# Varying an antibody Fv against a bacterial response regulatory domain

The starting design is an antibody Fv modelled against a bacterial response regulatory domain-containing protein, with loops from both chains resting on the target's helices and an adjoining strand.

Target sequence: MPLFNVMVIDDEIDFMETIVNRLQKRNLKAVGVGSGEEALKLIDQESFDVILLDIKMPGGMDGIETLREIKRRQPLAEVILLTGHASVETSIEGMKLGAFDYLLKPMKFEEVLIKMAAAFEKKALHEGKICGAKIQELRRPGDR

Starting design: VH: QVQLQESGPGLVKPSETLSLTCTVSGFSVSNHFWHWVRQAPGKGLEWLGVIDDDGETYYNTPFTSRLTISVDTSKNQFSLKLSSVTAADTAVYYCARQVNNAFDHWGQGTLVTVSS VL: EIVLTQSPDFQSVTPKEKVTITCRASQSVGIQLHWYQQKPDQSPKLLIKHIPLLQSGIPSRFSGSGSGTDFTLTINSLEAEDAATYYCQQLGELPGTFGQGTKLEIK

Computed backbone of the complex, before any changes:
């Protein structure tokens, strides 16, 4: 059975790696990238179910620009914005552009899982099919 | 800057236990997944096992009865023990850090020779 | 267990030529296939993590392509320093596995 495909987009490498590692322990296919440009290269290669996107990324593409391109290329991919307290208004802009929801940093991994499970349920309704075991796996207790 | 360095005896007698330590500097051992990989002379890379950030381990199938990987957070180190060694266990042993299912940092490797 | 099979095992190559090395997985790894370079008496060096992402500091003559089960590492204008053994690797599923290696030598 195919697993959820998850991408984590965050220029803070240590944070991104921590999330990816924990998702992989829960049997999810997860990949991390440090920029919007790298994210779009992967988007061109494979479908993703849920994308965690840091809204403040220095350099070329910012998070809002990246969100716009993700939704254009993969409209059924659900995007959860990761934001600091100073970026909440930008996250509201992202919601208007089609983001599923946002999470304030710092956050517990359980909060990430809750938002991801909700995003996957929405995606599955649009596709008309769902695997109950996949959703139950995201909601399984055990990570702190 | 992350650096890994293997240490331990370079010669081990058959039937004894091979014991190596990887010292991690520039980063905390507690926050990542750590691997052991070996390479017999003239051969390819062989994955041995991993210890995760919770201290749980997974060992490659041929080694499940002989391999122990452990972590010592107070020394910022993780270790490998391989029991009941034979000449087939002669190899260069590497420790490595996992990032995104790849190994971005490797130790320099240490040759362990199993010889009577 | 996911078996990675590289081809060729060995290739004698001329500088400035384009070189391709393939890796085939026994079941899909998506884009989670990684490439390493290992020179004699050195540790492996990560070249590419996930197709097509090139690691910082790796020359742009290296590139990776493919997805699913069939992957290619390309060196577009071989230089003498590229003589090494190249490995593909996956860890999307435990146990982690490497391909058997492809040795490139300069003619």
């Amino acid at each position: 059975m195919p697993l959820f495909n998850v991408m984590v987009i965050d220029d803070e490498i240590d944070f991104m790696e921590t999330i990816v590692n924990r998702l992989q322990k829960r049997n999810l296919k997860a990949v991390g990238v440090g920029s919007g440009e790298e994210a779009l290269k992967l988007i061109d290669q494979e479908s993703f179910d849920v994308i965690l996107l840091d809204i403040k990324m220095p350099g070329g593409m910012d998070g809002i620009e990246t969100l716009r391109e993700i939704k254009r290329r993969q409209p059924l991919a659900e995007v959860i914005l990761l934001t600091g307290h100073a970026s909440v208004e930008t996250s509201i802009e992202g919601m208007k552009l089609g983001a599923f929801d946002y999470l304030l940093k710092p956050m517990k991994f359980e909060e990430v899982l809750i938002k991801m499970a909700a995003a996957f349920e929405k995606k599955a309704l649009h596709e008309g099919k769902i695997c109950g075991a996949k959703i139950q796996e995201l909601r399984r207790p055990g990570d702190r | 800057q992350v650096q890994l360095q293997e240490s331990g005896p370079g010669l081990v007698k058959p039937s004894e236990t091979l014991s190596l330590t990887c010292t991690v500097s520039g980063f905390s051992v507690s926050n990542h997944f750590w691997h052991w990989v070996r390479q017999a002379p003239g051969k390819g890379l062989e994955w041995l096992g991993v210890i995760d950030d919770d201290g749980e381990t997974y060992y490659n199938t041929p080694f499940t009865s002989r391999l122990t990987i452990s972590v010592d957070t107070s020394k910022n180190q993780f270790s490998l023990k391989l029991s009941s060694v034979t000449a087939a266990d002669t190899a260069v042993y590497y420790c490595a850090r996992q990032v995104n299912n790849a190994f971005d940092h490797w130790g320099q490797g240490t040759l362990v020779t199993v010889s009577s | 267990e996911i078996v990675l099979t590289q081809s060729p095992d060995f290739q004698s190559v001329t500088p400035k030529e384009k070189v391709t090395i393939t890796c085939r997985a026994s079941q899909s790894v998506g884009i989670q296939l990684h490439w390493y370079q290992q020179k004699p008496d050195q540790s492996p060096k990560l070249l590419i993590k996930h197709i097509p992402l090139l690691q910082s500091g790796i020359p742009s003559r290296f590139s990776g392509s493919g997805s699913g089960t069939d992957f290619t590492l390309t060196i577009n204008s071989l230089e003498a320093e590229d003589a090494a053994t190249y490995y593909c690797q996956q860890l999307g599923e435990l146990p982690g596995t490497f391909g058997q290696g492809t040795k490139l030598e300069i003619k």

All structures and binding outcomes here are computational predictions, and none comes from an assay. Numbering runs sequentially along each chain and follows no antibody scheme. Antibody residues are labelled heavy or light, and unlabelled residues belong to the target.

The heavy chain covers one target helix. Heavy F27 lies against D14, heavy V99 against E17, and heavy F33 against N21 and K25. Heavy D52, D53 and D54 form salt bridges with K25, and heavy D53 also reaches R22, while heavy D104 sits near the like-charged E17. Heavy N100 hydrogen-bonds to the backbone of G32, and heavy N101 to Q24.

Along the strand, light Q32 hydrogen-bonds to the backbone of A30, and light H50 rests on V31. Around a second helix, light L53 meets E38, K41 and L42, and light I31 meets L42 and E46.

Each round compares a mutation with the current lead, the best design so far.

## Round 1: light G92Y

Light G92Y, in CDR-L3, is predicted to be beneficial and is carried forward. Glycine makes no stable contact, whereas tyrosine lies against K29 and hydrogen-bonds to it through its own backbone. An aromatic ring suits the long hydrocarbon stem of lysine, and replacing glycine may also steady the loop.

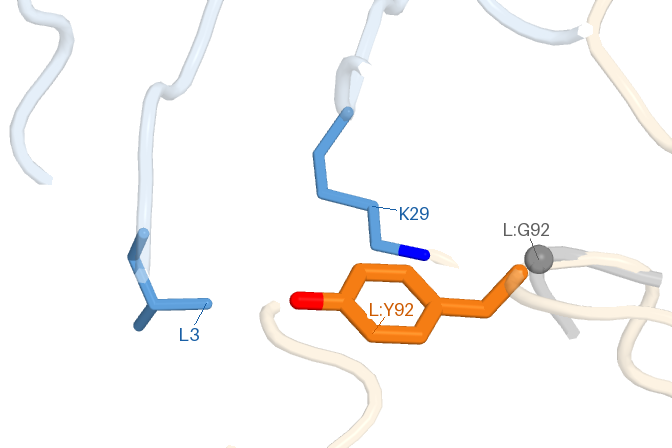
Light G92Y, with the old side chain in gray, the new one in orange, and target L3 and K29 in blue. Here and below, any dashes link polar atoms that lie close in one sampled model; some don't hold up in repeat predictions, and the text doesn't count them.

## Round 2: heavy F27A

Heavy F27A, in CDR-H1, is predicted to be neutral, so the current lead stands. Removing the ring ends its contact with D14, and the salt bridge from heavy D53 to R22 also disappears. Neither seems essential, and a nonpolar ring has little to offer a carboxylate.

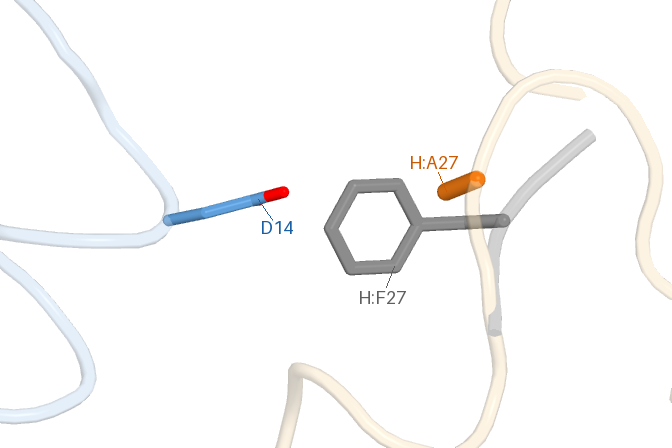
Heavy F27A beside target D14.

## Round 3: heavy F33D

The CDR-H1 mutation heavy F33D is predicted to be severely damaging and is discarded. Phenylalanine rests on N21 and K25, but the aspartate variant cannot be placed reliably, so its contacts are unknown. One possibility is that a site already served by the acidic CDR-H2 loop accepts further negative charge poorly.

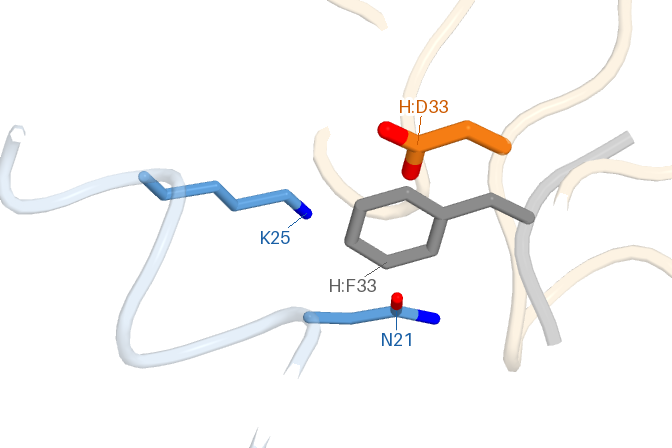
Heavy F33D with target N21 and K25.

## Round 4: heavy H32Y

Heavy H32Y is predicted to be tolerated, without displacing the current lead. Tyrosine preserves this CDR-H1 position's packing against E17 and adds a hydrogen bond to D14. Meanwhile heavy D52 loses its packing against K25, so gain and loss may cancel.

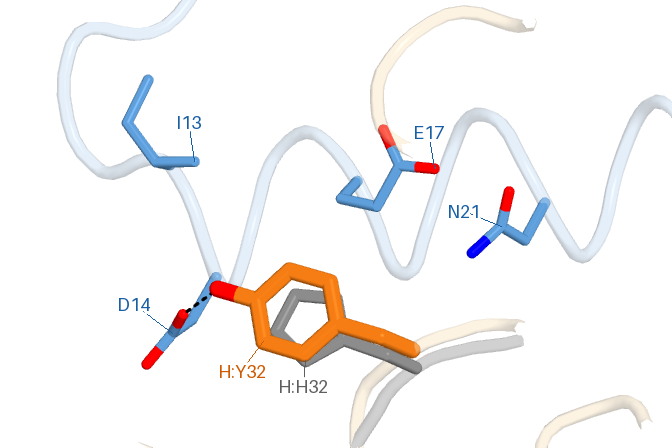
Heavy H32Y among target I13, D14, E17 and N21.

## Round 5: heavy F33E

Heavy F33E is predicted to be deleterious and is not kept. Glutamate retains the ring's contact with N21 but not with K25, despite its complementary charge, and heavy D53 loses its salt bridge to R22. The penalty is milder than with aspartate, perhaps because a longer side chain has more freedom to position an unwelcome charge.

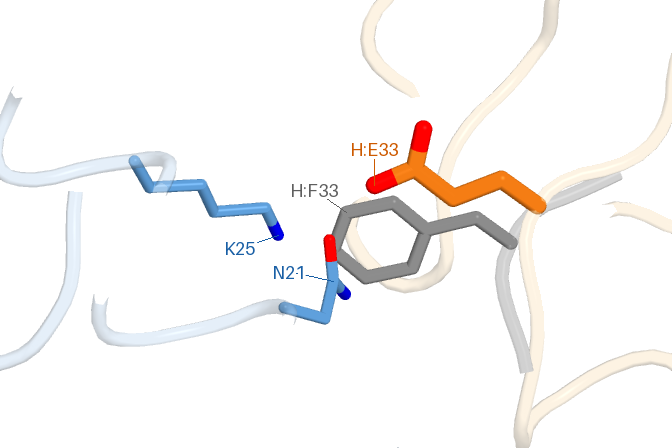
Heavy F33E near target N21 and K25.

## Round 6: light L53V

For light L53V, in CDR-L2, the predicted effect is strongly deleterious, and leucine stays. Leucine spans E38, K41 and L42, while the valine variant yields no dependable model of the complex. Valine is shorter and branches nearer the backbone, so it may fail to fill this patch of helix.

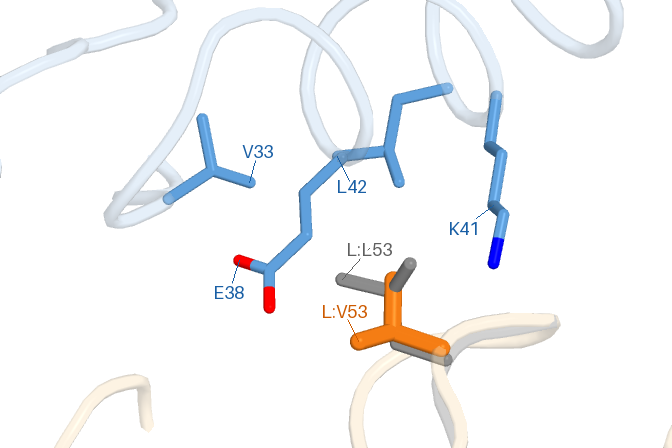
Light L53V with target V33, E38, K41 and L42.

## Round 7: light G30Y

Light G30Y, in CDR-L1, is predicted to be highly damaging and is dropped. Glycine only grazes E46, and with tyrosine the antibody's placement becomes uncertain. The contacts do not explain so large a loss, although the loop may need glycine's small size or backbone freedom.

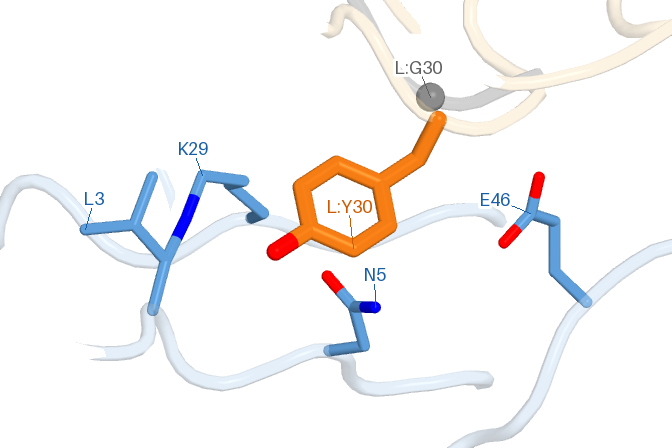
Light G30Y alongside target L3, N5, K29 and E46.

## Round 8: light Y92F

Light Y92F is predicted to be damaging, so tyrosine remains. Phenylalanine still lies against K29, but the backbone hydrogen bond is gone. Because that bond does not use the deleted hydroxyl, the effect is probably indirect, perhaps a shift in how the loop sits.

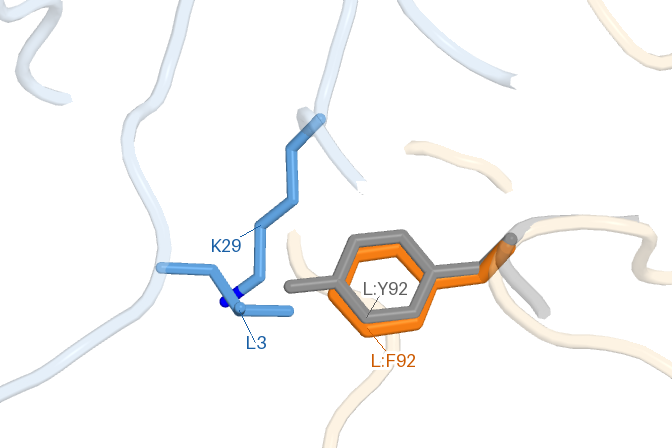
Light Y92F beside target L3 and K29.

## Round 9: light Y92S

Light Y92S is predicted to be deleterious and is set aside. Serine keeps neither the packing nor the hydrogen bond with K29. Packing is also lost between heavy D52 and K25 and between light Q32 and V31. Together with round 8, this suggests that neither a ring nor a hydroxyl alone replaces tyrosine.

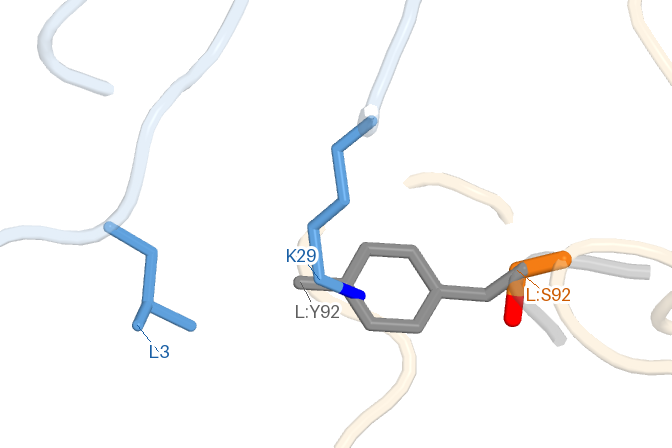
Light Y92S with target L3 and K29.

## Round 10: heavy F33N

The prediction for heavy F33N is neutral, leaving the current lead in place. Asparagine merely brushes N21, where phenylalanine covers N21 and K25, and heavy V99 loses its packing against E17. The ring thus appears dispensable. Since asparagine resembles aspartate in size but is uncharged, negative charge is the likelier cause of the losses in rounds 3 and 5.

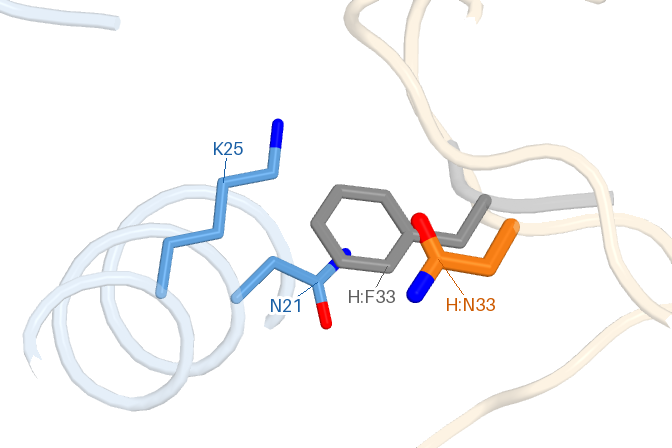
Heavy F33N next to target N21 and K25.

## Round 11: heavy N101Y

Heavy N101Y, in CDR-H3, is predicted to be tolerated but brings no advantage and is not adopted. In the current lead, asparagine makes only glancing contact with Q24 and A30. Tyrosine settles against Q24, as does heavy F33, while heavy D53 loses its bridge to R22. Extra packing need not improve a design.

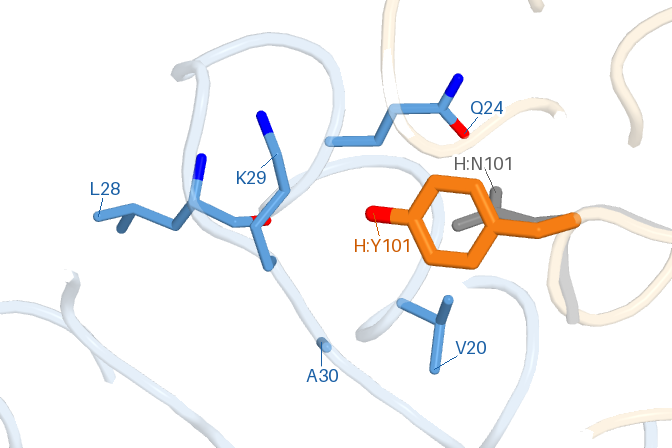
Heavy N101Y among target V20, Q24, L28, K29 and A30.

## Round 12: heavy H32A

Heavy H32A is predicted to be neutral, and the current lead is unchanged. Alanine gives up histidine's contact with E17 and only skims N21, while heavy D52 no longer packs against K25. With histidine, tyrosine and alanine faring alike, this side chain seems to contribute little at this stage.

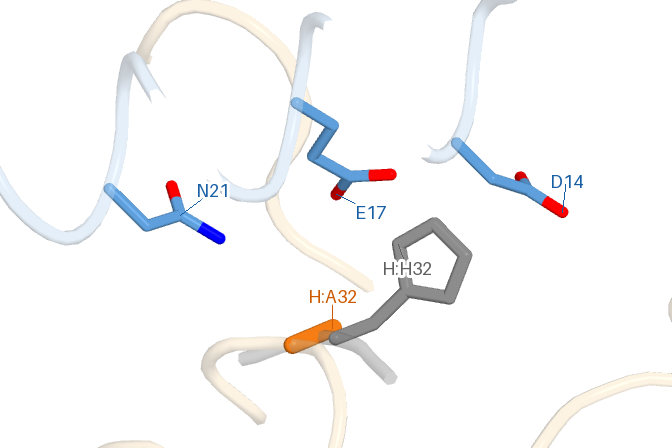
Heavy H32A with target D14, E17 and N21.

## Round 13: heavy N31R

Heavy N31R, in CDR-H1, is predicted to be advantageous and joins light G92Y in the current lead. Asparagine scarcely reaches T18, whereas arginine forms a salt bridge with D14. Its length and positive charge probably account for the gain, since the uncharged contacts with D14 in rounds 2 and 4 make little apparent difference.

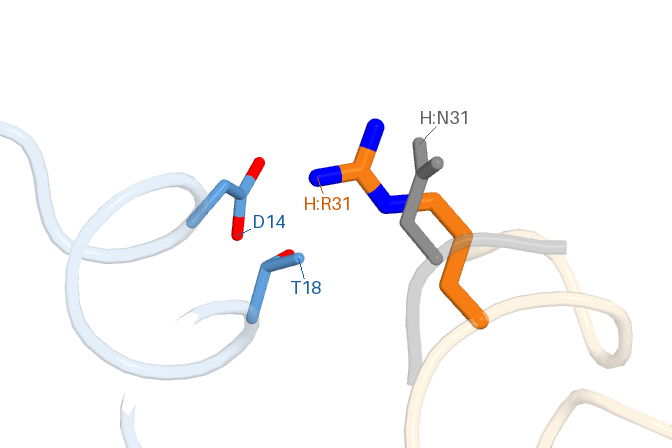
Heavy N31R near target D14 and T18.

## Round 14: light P52W

Light P52W, in CDR-L2, is predicted to be deleterious and is rejected. Proline touches K41, and tryptophan extends that contact to L42 and Q45. However, heavy H32 loses a hydrogen bond to N21, light I31 its packing against Q45, and light Q32 its packing against V31. Losses on both chains suggest that the bulky ring shifts the whole Fv.

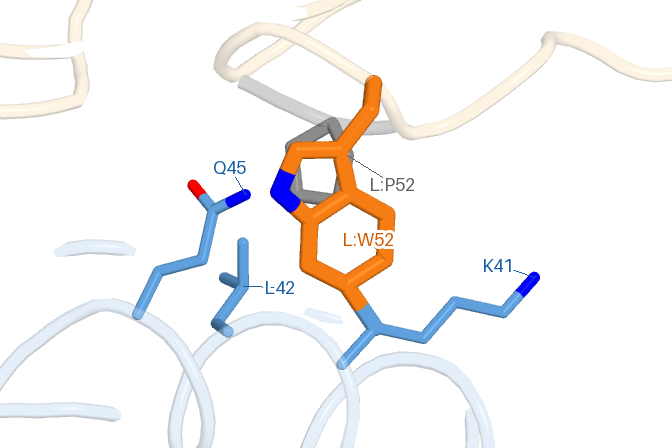
Light P52W beside target K41, L42 and Q45.

## Round 15: light P52V

Light P52V is predicted to be strongly beneficial and enters the current lead. Valine keeps proline's contact with K41 and adds Q45, while light I31 gains V31. Light Q32 loses its packing against V31, and heavy N100 a backbone hydrogen bond to E17. A compact nonpolar side chain may fit where tryptophan crowds, though the contacts alone do not explain the size of the gain.

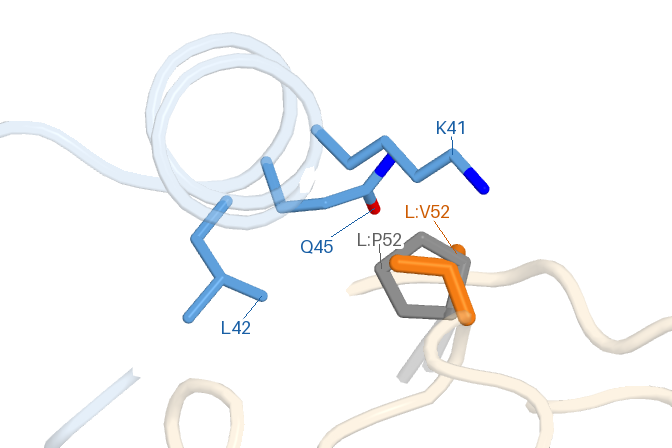
Light P52V with target K41, L42 and Q45.

## The resulting design

The best design is heavy N31R + light P52V + light G92Y. It is predicted to be a large improvement on the start, and its interface is modelled with confidence.

Final design: VH: QVQLQESGPGLVKPSETLSLTCTVSGFSVSRHFWHWVRQAPGKGLEWLGVIDDDGETYYNTPFTSRLTISVDTSKNQFSLKLSSVTAADTAVYYCARQVNNAFDHWGQGTLVTVSS VL: EIVLTQSPDFQSVTPKEKVTITCRASQSVGIQLHWYQQKPDQSPKLLIKHIVLLQSGIPSRFSGSGSGTDFTLTINSLEAEDAATYYCQQLYELPGTFGQGTKLEIK

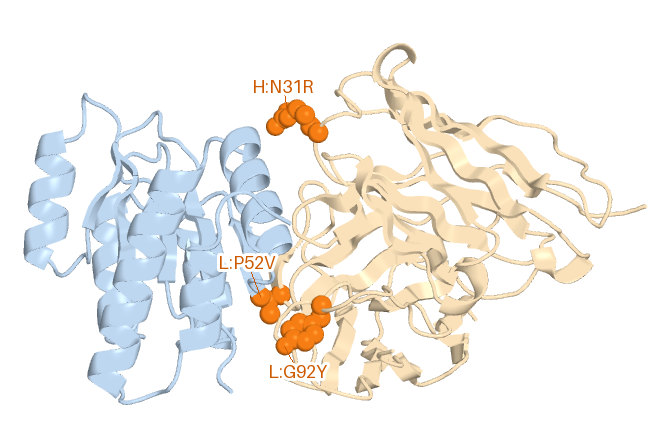
The final complex, with the target in pale blue, the antibody in pale orange, and side chains that differ from the start as orange spheres.

## What this target wants from a binder

The predictions favor a long, positive side chain at heavy 31, where arginine pairs with D14 and, in the final model, hydrogen-bonds to T18. They favor tyrosine at light 92 against K29. On the helix bearing K41, they favor closely fitted aliphatic residues: valine at light 52 and leucine at light 53.

The salt bridges from heavy D52, D53 and D54 to K25, the hydrogen bond from heavy N100 to G32, and packing by light I31 and H50 appear in both the starting and final models, though no mutation tests them. Heavy 27, 32 and 101 tolerate the replacements tried.

The predictions argue against an acidic residue at heavy 33, tyrosine in place of light G30, tryptophan at light 52, valine at light 53, and phenylalanine or serine at light 92. Overall, they favor matching charge and shape over simply adding contact.